# A two-helix minibinder against a DUF1540 domain

The surface this binder covers is largely polar, formed by loops and short helical turns of a cysteine-rich DUF1540 domain-containing protein from Eubacteriales. The binder is a 66-residue miniprotein with two helices.

Target sequence: MPFLSCSAVKCIYNEDNYCRKGDILVEGNQAQEACETCCSSFREDEGGMTAKNSAGEPSGKIQVDCTACNCRYNENEKCQAGQIAIAGSSACQCRQTECSTFSKE

Starting binder: GKLSAEEKEELERIKEINAEMKGITKDGLREAQASGKASPEIIEAYRAVLRMYRALDRALDALLAQ

Predicted complex (target, then binder):
């Protein structure tokens, strides 16, 4: 399970650059570069609708499922990297995020 | 150096616009790839635009970190 740092501070699951969700999906099945990936688990807080349901403890280690089969860390649609970073400090939609750790084989 | 609160707010607005444009470009690339009809030159053009937005985002982050 990778350690996750996430800069998508508008996500309801983000707490101090950790993720409270416990698992995420990174999409990018045809990606050749990191900017073609995204965290599809991202959800913007729109008035507290799901904040209570995301109230797990923040964790550095999380399960990362990933469709970016061109990434060197992808094994059977799971991320095997020791650490990953999700970028998107200004993102209000999942498509505006990316996995900045993506590395093409 | 140091940025005023107003300058930081303006840079944050630019970052939001950059994020929106990057998202639109990612959608365009996805649609072009799914069509099977986009030329390699068109696919590369989308990727070049995405690289420009990524570079701008990095530059904006560096300015905001001062």

On the target, the site takes in Lys10, Glu27, Gln30, Gln32, Glu33, Thr37, Cys38, Ser89, Ser90, Thr97 and Glu98 in loops, and Cys35, Glu36, Arg95 and Gln96 in helices.

Nothing here is measured in a laboratory: every structure and every outcome is computed. Each trial alters the current lead, meaning the best design so far, and is compared with it. The starting design is the first lead, although the model cannot place it reliably on the target.

## Trial 1: p.Gln33Met

The substitution p.Gln33Met replaces a polar amide in binder helix 1 with a flexible hydrophobic chain. Without a reliable pose, Gln33 has no contacts to assign. The change seems to matter little for predicted binding. The pose remains uncertain, and Gln33 stays.

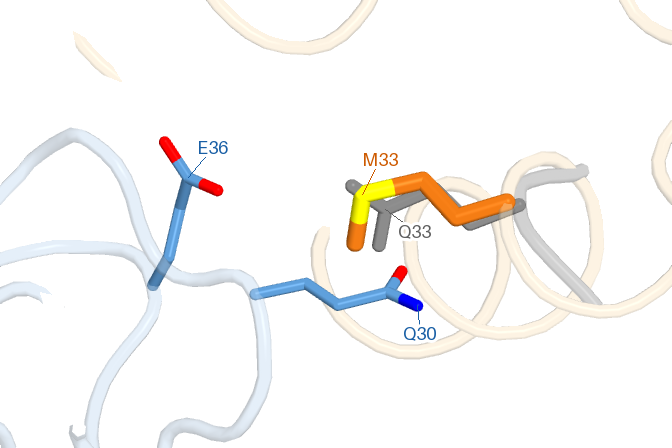
Binder p.Gln33Met near target Gln30 and Glu36, with the old side chain gray, the new one orange and target residues blue. Dashes in these pictures mark polar contacts in a single prediction; the description keeps to bonds found in a majority of the models.

## Trial 2: p.Lys22Phe

In p.Lys22Phe, an aromatic ring replaces a helix 1 lysine whose partners are likewise undefined. Per the model, binding moves sharply upward. The binder now adopts a definite pose, with Phe22 against target Cys35 and Gln96. A rigid nonpolar ring probably provides an anchor that a mobile, charged chain cannot. This design becomes the current lead.

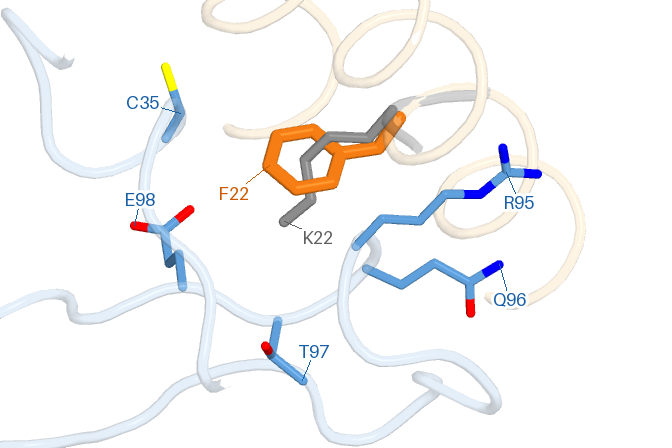
Binder p.Lys22Phe with target Cys35 and Arg95 through Glu98.

## Trial 3: p.Gly23Asp/p.Ile24Ala

Next, p.Gly23Asp/p.Ile24Ala alters neighbors in helix 1. Gly23 grazes target Arg95 and Gln96, and Ile24 brushes the same arginine. With both substitutions, the complex is expected to be far less stable. The model no longer settles on a pose. Aspartate may crowd a close approach that glycine allows, but the shortened residue 24 could also be responsible. Neither is kept.

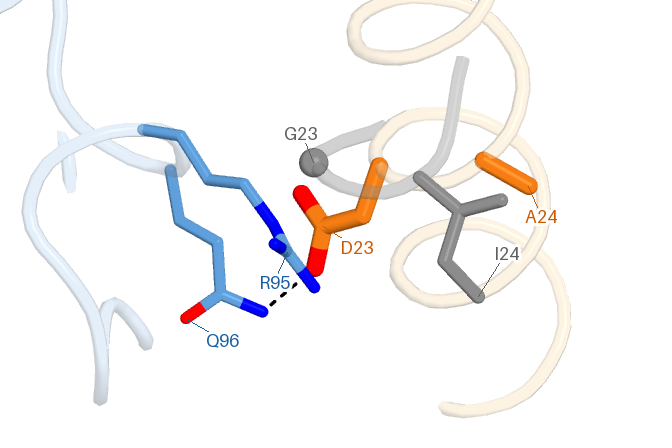
Binder p.Gly23Asp/p.Ile24Ala with target Arg95 and Gln96.

## Trial 4: p.Lys26Arg

The substitution p.Lys26Arg keeps a positive charge in helix 1 but changes its shape. Lys26 hydrogen-bonds to the backbone of target Cys35, Thr37, Arg95 and Thr97, and lies against target Glu36 and Arg95. The computed result is much weaker binding.

Arg26 bonds to the backbone of target Glu36, Thr37 and Thr97, giving up Cys35 and Arg95. Binder Arg30 also loses its bond to the backbone of target Glu36, and new hydrogen bonds elsewhere do not compensate. Lysine's compact ammonium group probably fits among the backbone carbonyls better than a broad, flat guanidinium. Lys26 stays.

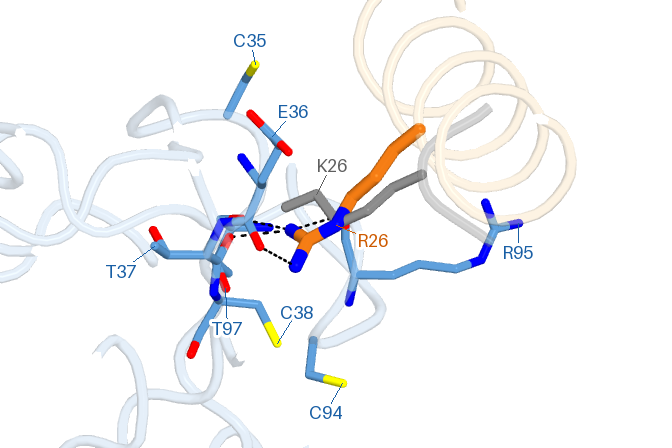
Binder p.Lys26Arg with target Cys35 through Cys38, Arg95 and Thr97.

## Trial 5: p.Gly23Ala/p.Lys26Ser

The pair p.Gly23Ala/p.Lys26Ser adds a methyl group where Gly23 skims target Arg95 and Gln96, and shortens the lysine that reaches the target's backbone. The prediction is greatly reduced binding. No dependable pose survives. Serine is presumably too short to replace lysine, although crowding by Ala23 cannot be excluded. The lead is unchanged.

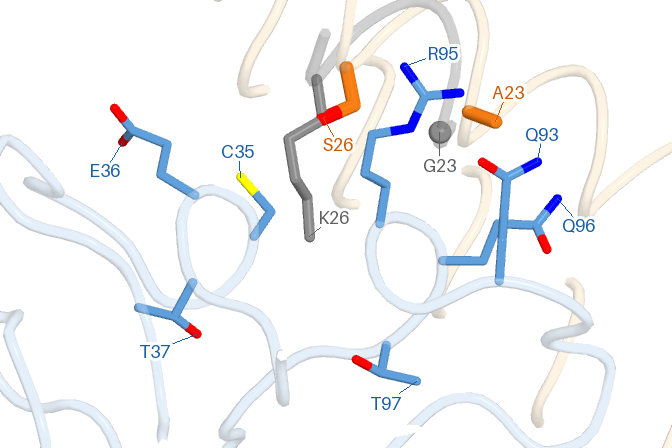
Binder p.Gly23Ala/p.Lys26Ser with target Cys35 through Thr37 and Arg95 through Thr97.

## Trial 6: p.Glu16Val

With p.Glu16Val, helix 1 exchanges a glutamate that forms a salt bridge with target Lys10 for a small hydrophobic residue. The variant roughly keeps its predicted affinity. Val16 makes only glancing contact with target Lys10 and Ser90, which suggests that the bridge contributes little, as is common for exposed ion pairs. The lead retains Glu16.

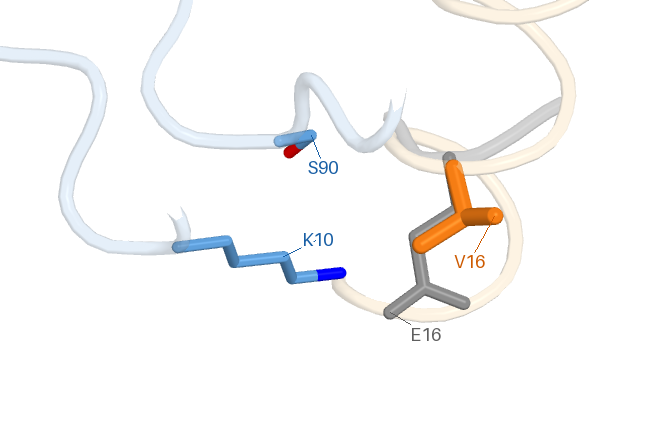
Binder p.Glu16Val with target Lys10 and Ser90.

## Trial 7: p.Arg47Tyr/p.Leu50Thr

In helix 2, p.Arg47Tyr/p.Leu50Thr changes an arginine that lies against target Gln32 and Glu36, forming a salt bridge with the latter, and a leucine that rests on target Cys35. In the model, the pair appears highly unfavorable to binding. The pose becomes uncertain. A charge pair and a hydrophobic contact are removed together, so either or both could be the cause. Both original residues stay.

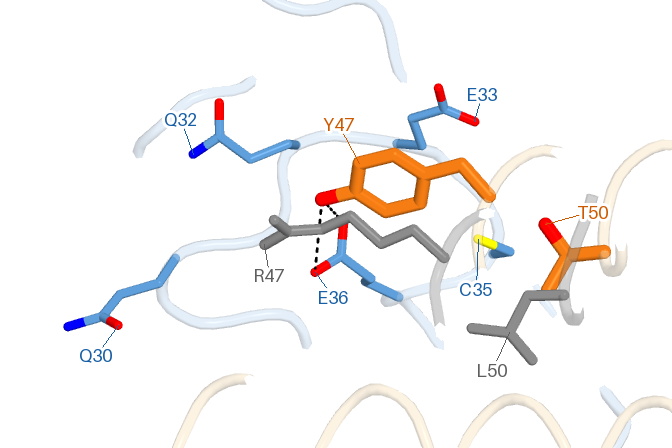
Binder p.Arg47Tyr/p.Leu50Thr with target Gln32, Glu33, Cys35 and Glu36.

## Trial 8: p.Ile24Glu/p.Val49Met

The pair p.Ile24Glu/p.Val49Met involves both helices. Ile24 only brushes target Arg95, and Val49 has no persistent target contact. Predicted binding moves upward. Glu24 lies against target Arg95 and forms a salt bridge with it, while Met49 still has no regular partner on the target. The charge pair may help, but so may methionine, which generally suits a helix better than valine. Both enter the current lead, with the credit unassigned.

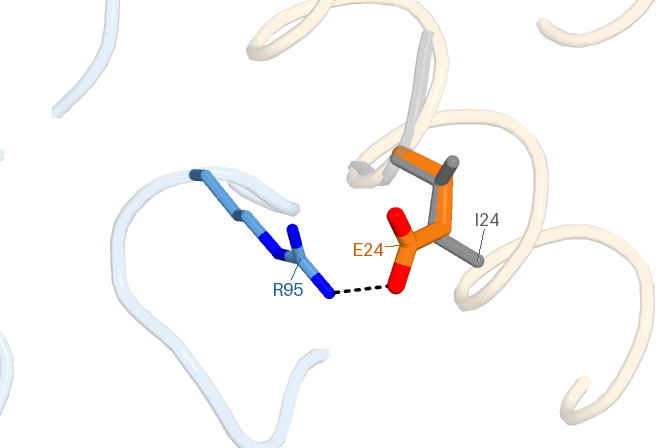
Binder p.Ile24Glu with target Arg95.

## Trial 9: p.Lys15Glu/p.Asp61Asn

In p.Lys15Glu/p.Asp61Asn, a helix 1 charge is reversed and a helix 2 charge is removed. Lys15 hydrogen-bonds to target Ser89 and Ser90, while Asp61 just reaches Ser89. The modelled complex becomes less stable.

Glu15 bonds to target Ser90 but not Ser89, and Asn61 remains a marginal contact. Binder Ala19 leaves target Ser90, and backbone hydrogen bonds appear around target Arg95 and Gln96. A looser hold on the serine loop may explain the decline, though neither substitution is isolated. The pair is dropped.

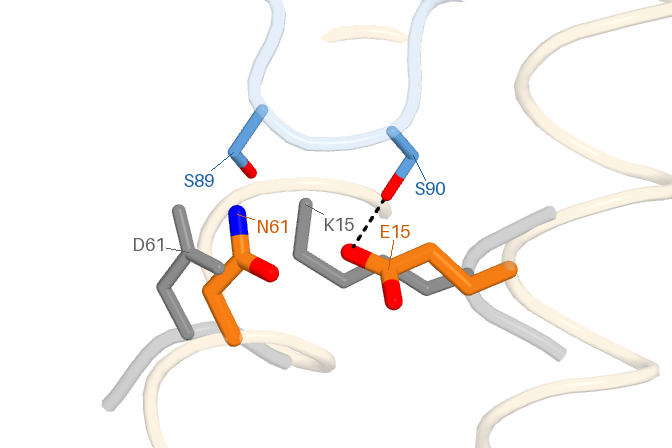
Binder p.Lys15Glu/p.Asp61Asn with target Ser89 and Ser90.

## Trial 10: p.Lys26Arg

Here p.Lys26Arg is made in a lead that carries Glu24 and Met49. Lys26 still bonds to the backbone of target Cys35, Thr37, Arg95 and Thr97. The calculation gives much weaker binding. Arg26 bonds to the backbone of target Glu36 and Thr37, and its links to target Arg95 and Thr97 are gone. The same outcome in two backgrounds suggests that this site needs lysine's geometry as well as its charge. Lys26 stays.

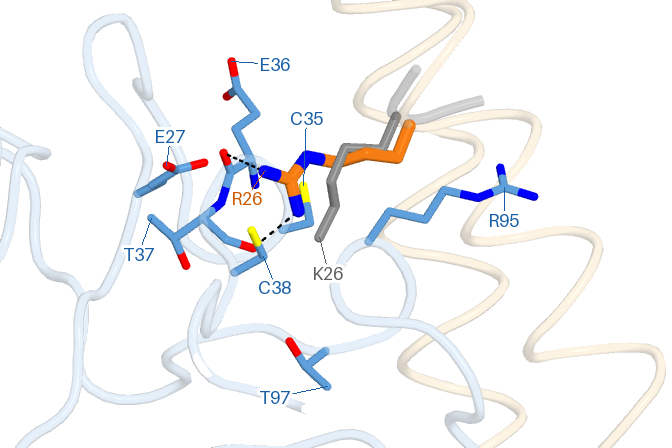
Binder p.Lys26Arg with target Cys35 through Cys38, Arg95 and Thr97.

## Trial 11: p.Asp27Glu/p.Arg30Ala

The pair p.Asp27Glu/p.Arg30Ala lengthens one helix 1 side chain and truncates another. Asp27 forms a salt bridge with target Arg95, and Arg30 hydrogen-bonds to the backbone of target Glu36. The predicted effect is reduced binding.

Binder Glu27 still touches target Arg95 but forms no bridge, and Ala30 has no lasting contact. Binder Glu24 also stops lying against that arginine. The longer acid may misplace its charge, or alanine may leave too little contact at position 30. Neither is carried forward.

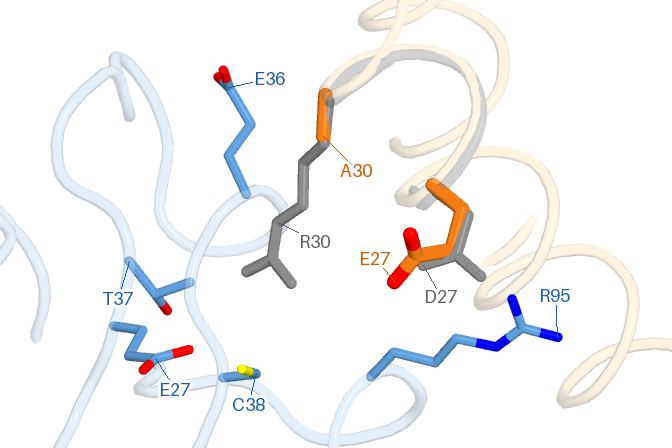
Binder p.Asp27Glu/p.Arg30Ala with target Glu36, Thr37, Cys38 and Arg95.

## Trial 12: p.Arg47Glu

The substitution p.Arg47Glu reverses the charge of the helix 2 residue that touches target Gln32 and pairs with target Glu36. The variant loses much of its predicted affinity. Glu47 still touches target Glu36, but now holds a negative charge close to both it and target Glu33. Repulsion replacing attraction is the likely cause, and the uncharged tyrosine of trial 7 could not supply that attraction either. Arg47 stays.

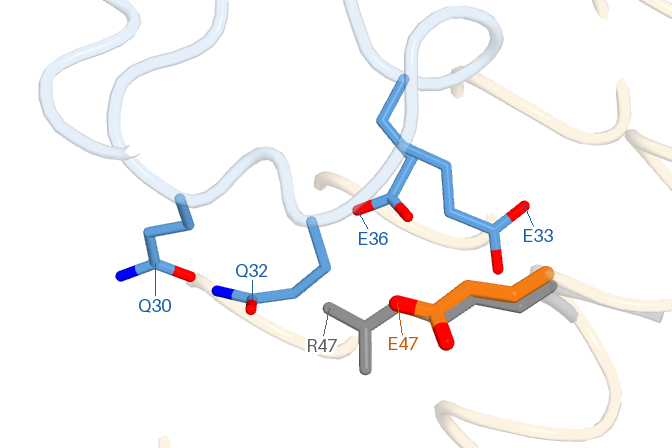
Binder p.Arg47Glu with target Gln32, Glu33 and Glu36.

## Trial 13: p.Glu24Arg

Another reversal, p.Glu24Arg, replaces the helix 1 glutamate that pairs with target Arg95. It seems to make little difference to modelled binding. Arg24 scarcely contacts the target arginine, perhaps because it can turn toward solvent. The bridge therefore looks dispensable, which cautions against crediting it with the gain in trial 8. The lead keeps Glu24.

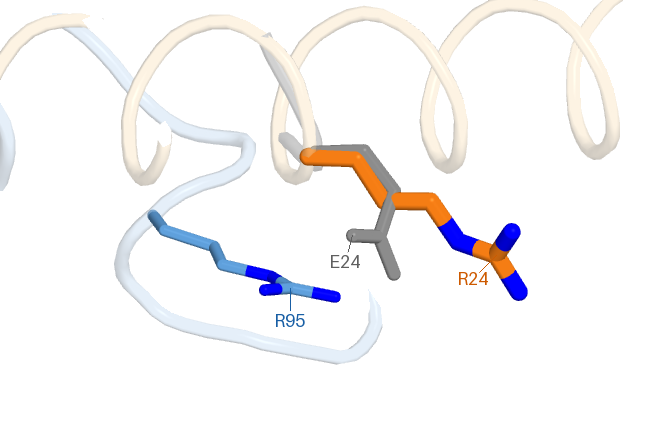
Binder p.Glu24Arg with target Arg95.

## Trial 14: p.Arg51Thr

In p.Arg51Thr, a short neutral residue replaces a helix 2 arginine that lies along target Glu33 and forms a salt bridge with it. Per the model, binding moves downward. Thr51 loses that partner and only grazes target Cys35. This acidic stretch appears to favor long, positive side chains, so Arg51 stays.

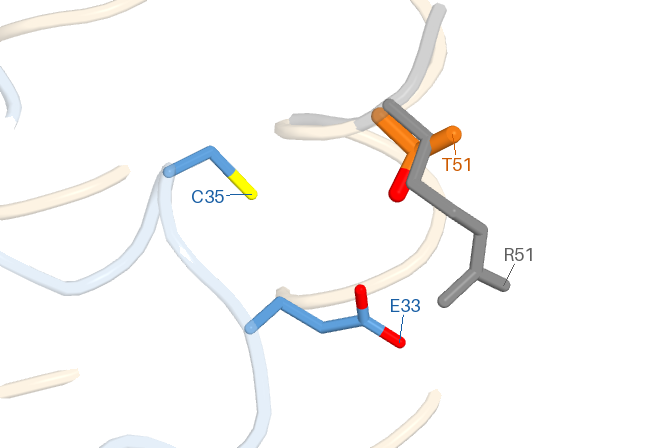
Binder p.Arg51Thr with target Glu33 and Cys35.

## Trial 15: p.Ala19Thr/p.Arg30Trp

The pair p.Ala19Thr/p.Arg30Trp alters helix 1, where Ala19 rests on target Ser90 and Arg30 bonds to the backbone of target Glu36. The complex is expected to be about as stable as before.

Thr19 touches target Ser90 and Gln96, while Trp30 lies against target Glu27, Cys38 and Arg95. The Arg30 hydrogen bond disappears, as does the bridge from binder Glu24 to target Arg95. New packing may offset the lost polar contacts. The lead is unchanged.

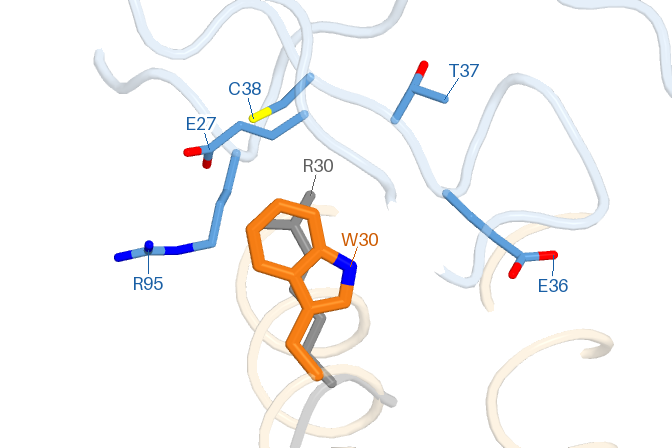
Binder p.Arg30Trp with target Glu27, Glu36, Cys38 and Arg95.

## Trial 16: p.Leu50Ile

The substitution p.Leu50Ile swaps the helix 2 leucine resting on target Cys35 for its isomer. Computed binding is much weaker. Ile50 still touches target Cys35, and the modest shifts elsewhere, such as binder Ala19 leaving target Ser90, do not explain so large an effect. Branching next to the backbone, a feature shared with the threonine of trial 7, may disturb the helix or its fit. Leu50 stays.

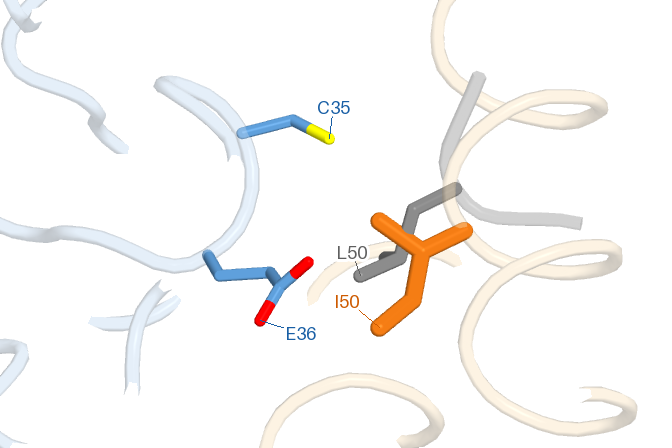
Binder p.Leu50Ile with target Cys35 and Glu36.

## Trial 17: p.Arg54Ser

With p.Arg54Ser, a small hydroxyl-bearing residue replaces a helix 2 arginine that lies against target Glu98 and forms a salt bridge with it. The prediction is enhanced binding. Ser54 hydrogen-bonds to the same glutamate. The contacts alone do not explain the gain, though serine may relieve crowding or cost less to immobilize. This design becomes the current lead.

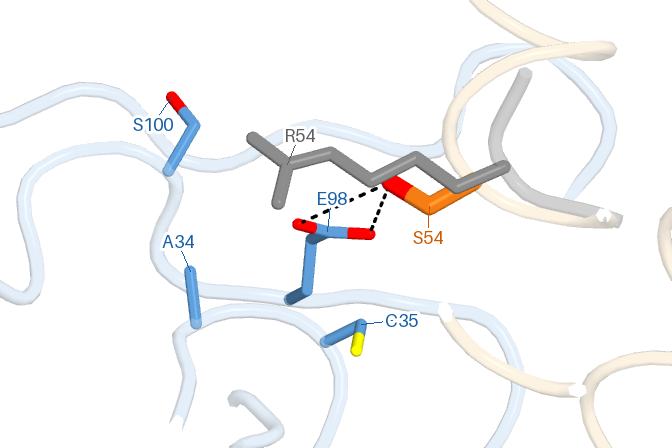
Binder p.Arg54Ser with target Ala34, Cys35, Glu98 and Ser100.

## The resulting design

The best design overall carries p.Lys22Phe/p.Ile24Glu/p.Val49Met/p.Arg54Ser. It has a confidently modelled interface and is predicted to bind far better than the starting design.

Final binder: GKLSAEEKEELERIKEINAEMFGETKDGLREAQASGKASPEIIEAYRAMLRMYSALDRALDALLAQ

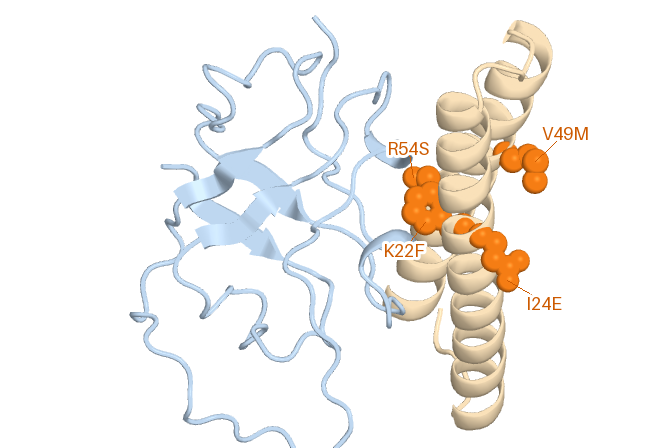
The final complex, with the target pale blue, the binder pale orange and side chains that differ from the start as orange spheres.

## What this target wants from a binder

At the center of the site, the predictions favor an aromatic ring at binder position 22, against target Cys35 and Gln96, and leucine at 50, against the same cysteine. They favor lysine specifically at 26, where it bridges separate stretches of the target's backbone.

Around that center, they favor arginine at binder positions 47 and 51, facing target Glu36 and Glu33, and a small polar serine at 54, beside target Glu98. Binder Lys15, Gly23, Asp27 and Asp61 are reasonable to keep, as is Met49, though each is varied only in combination. Binder positions 16 and 24 look tolerant despite their modelled salt bridges, and position 30 accepts tryptophan, at least alongside Thr19.

The predictions argue most clearly against an acid at binder position 47, threonine at 51, arginine at 26 and isoleucine at 50. The last two show that preserving charge or hydrophobicity may not be enough where shape matters.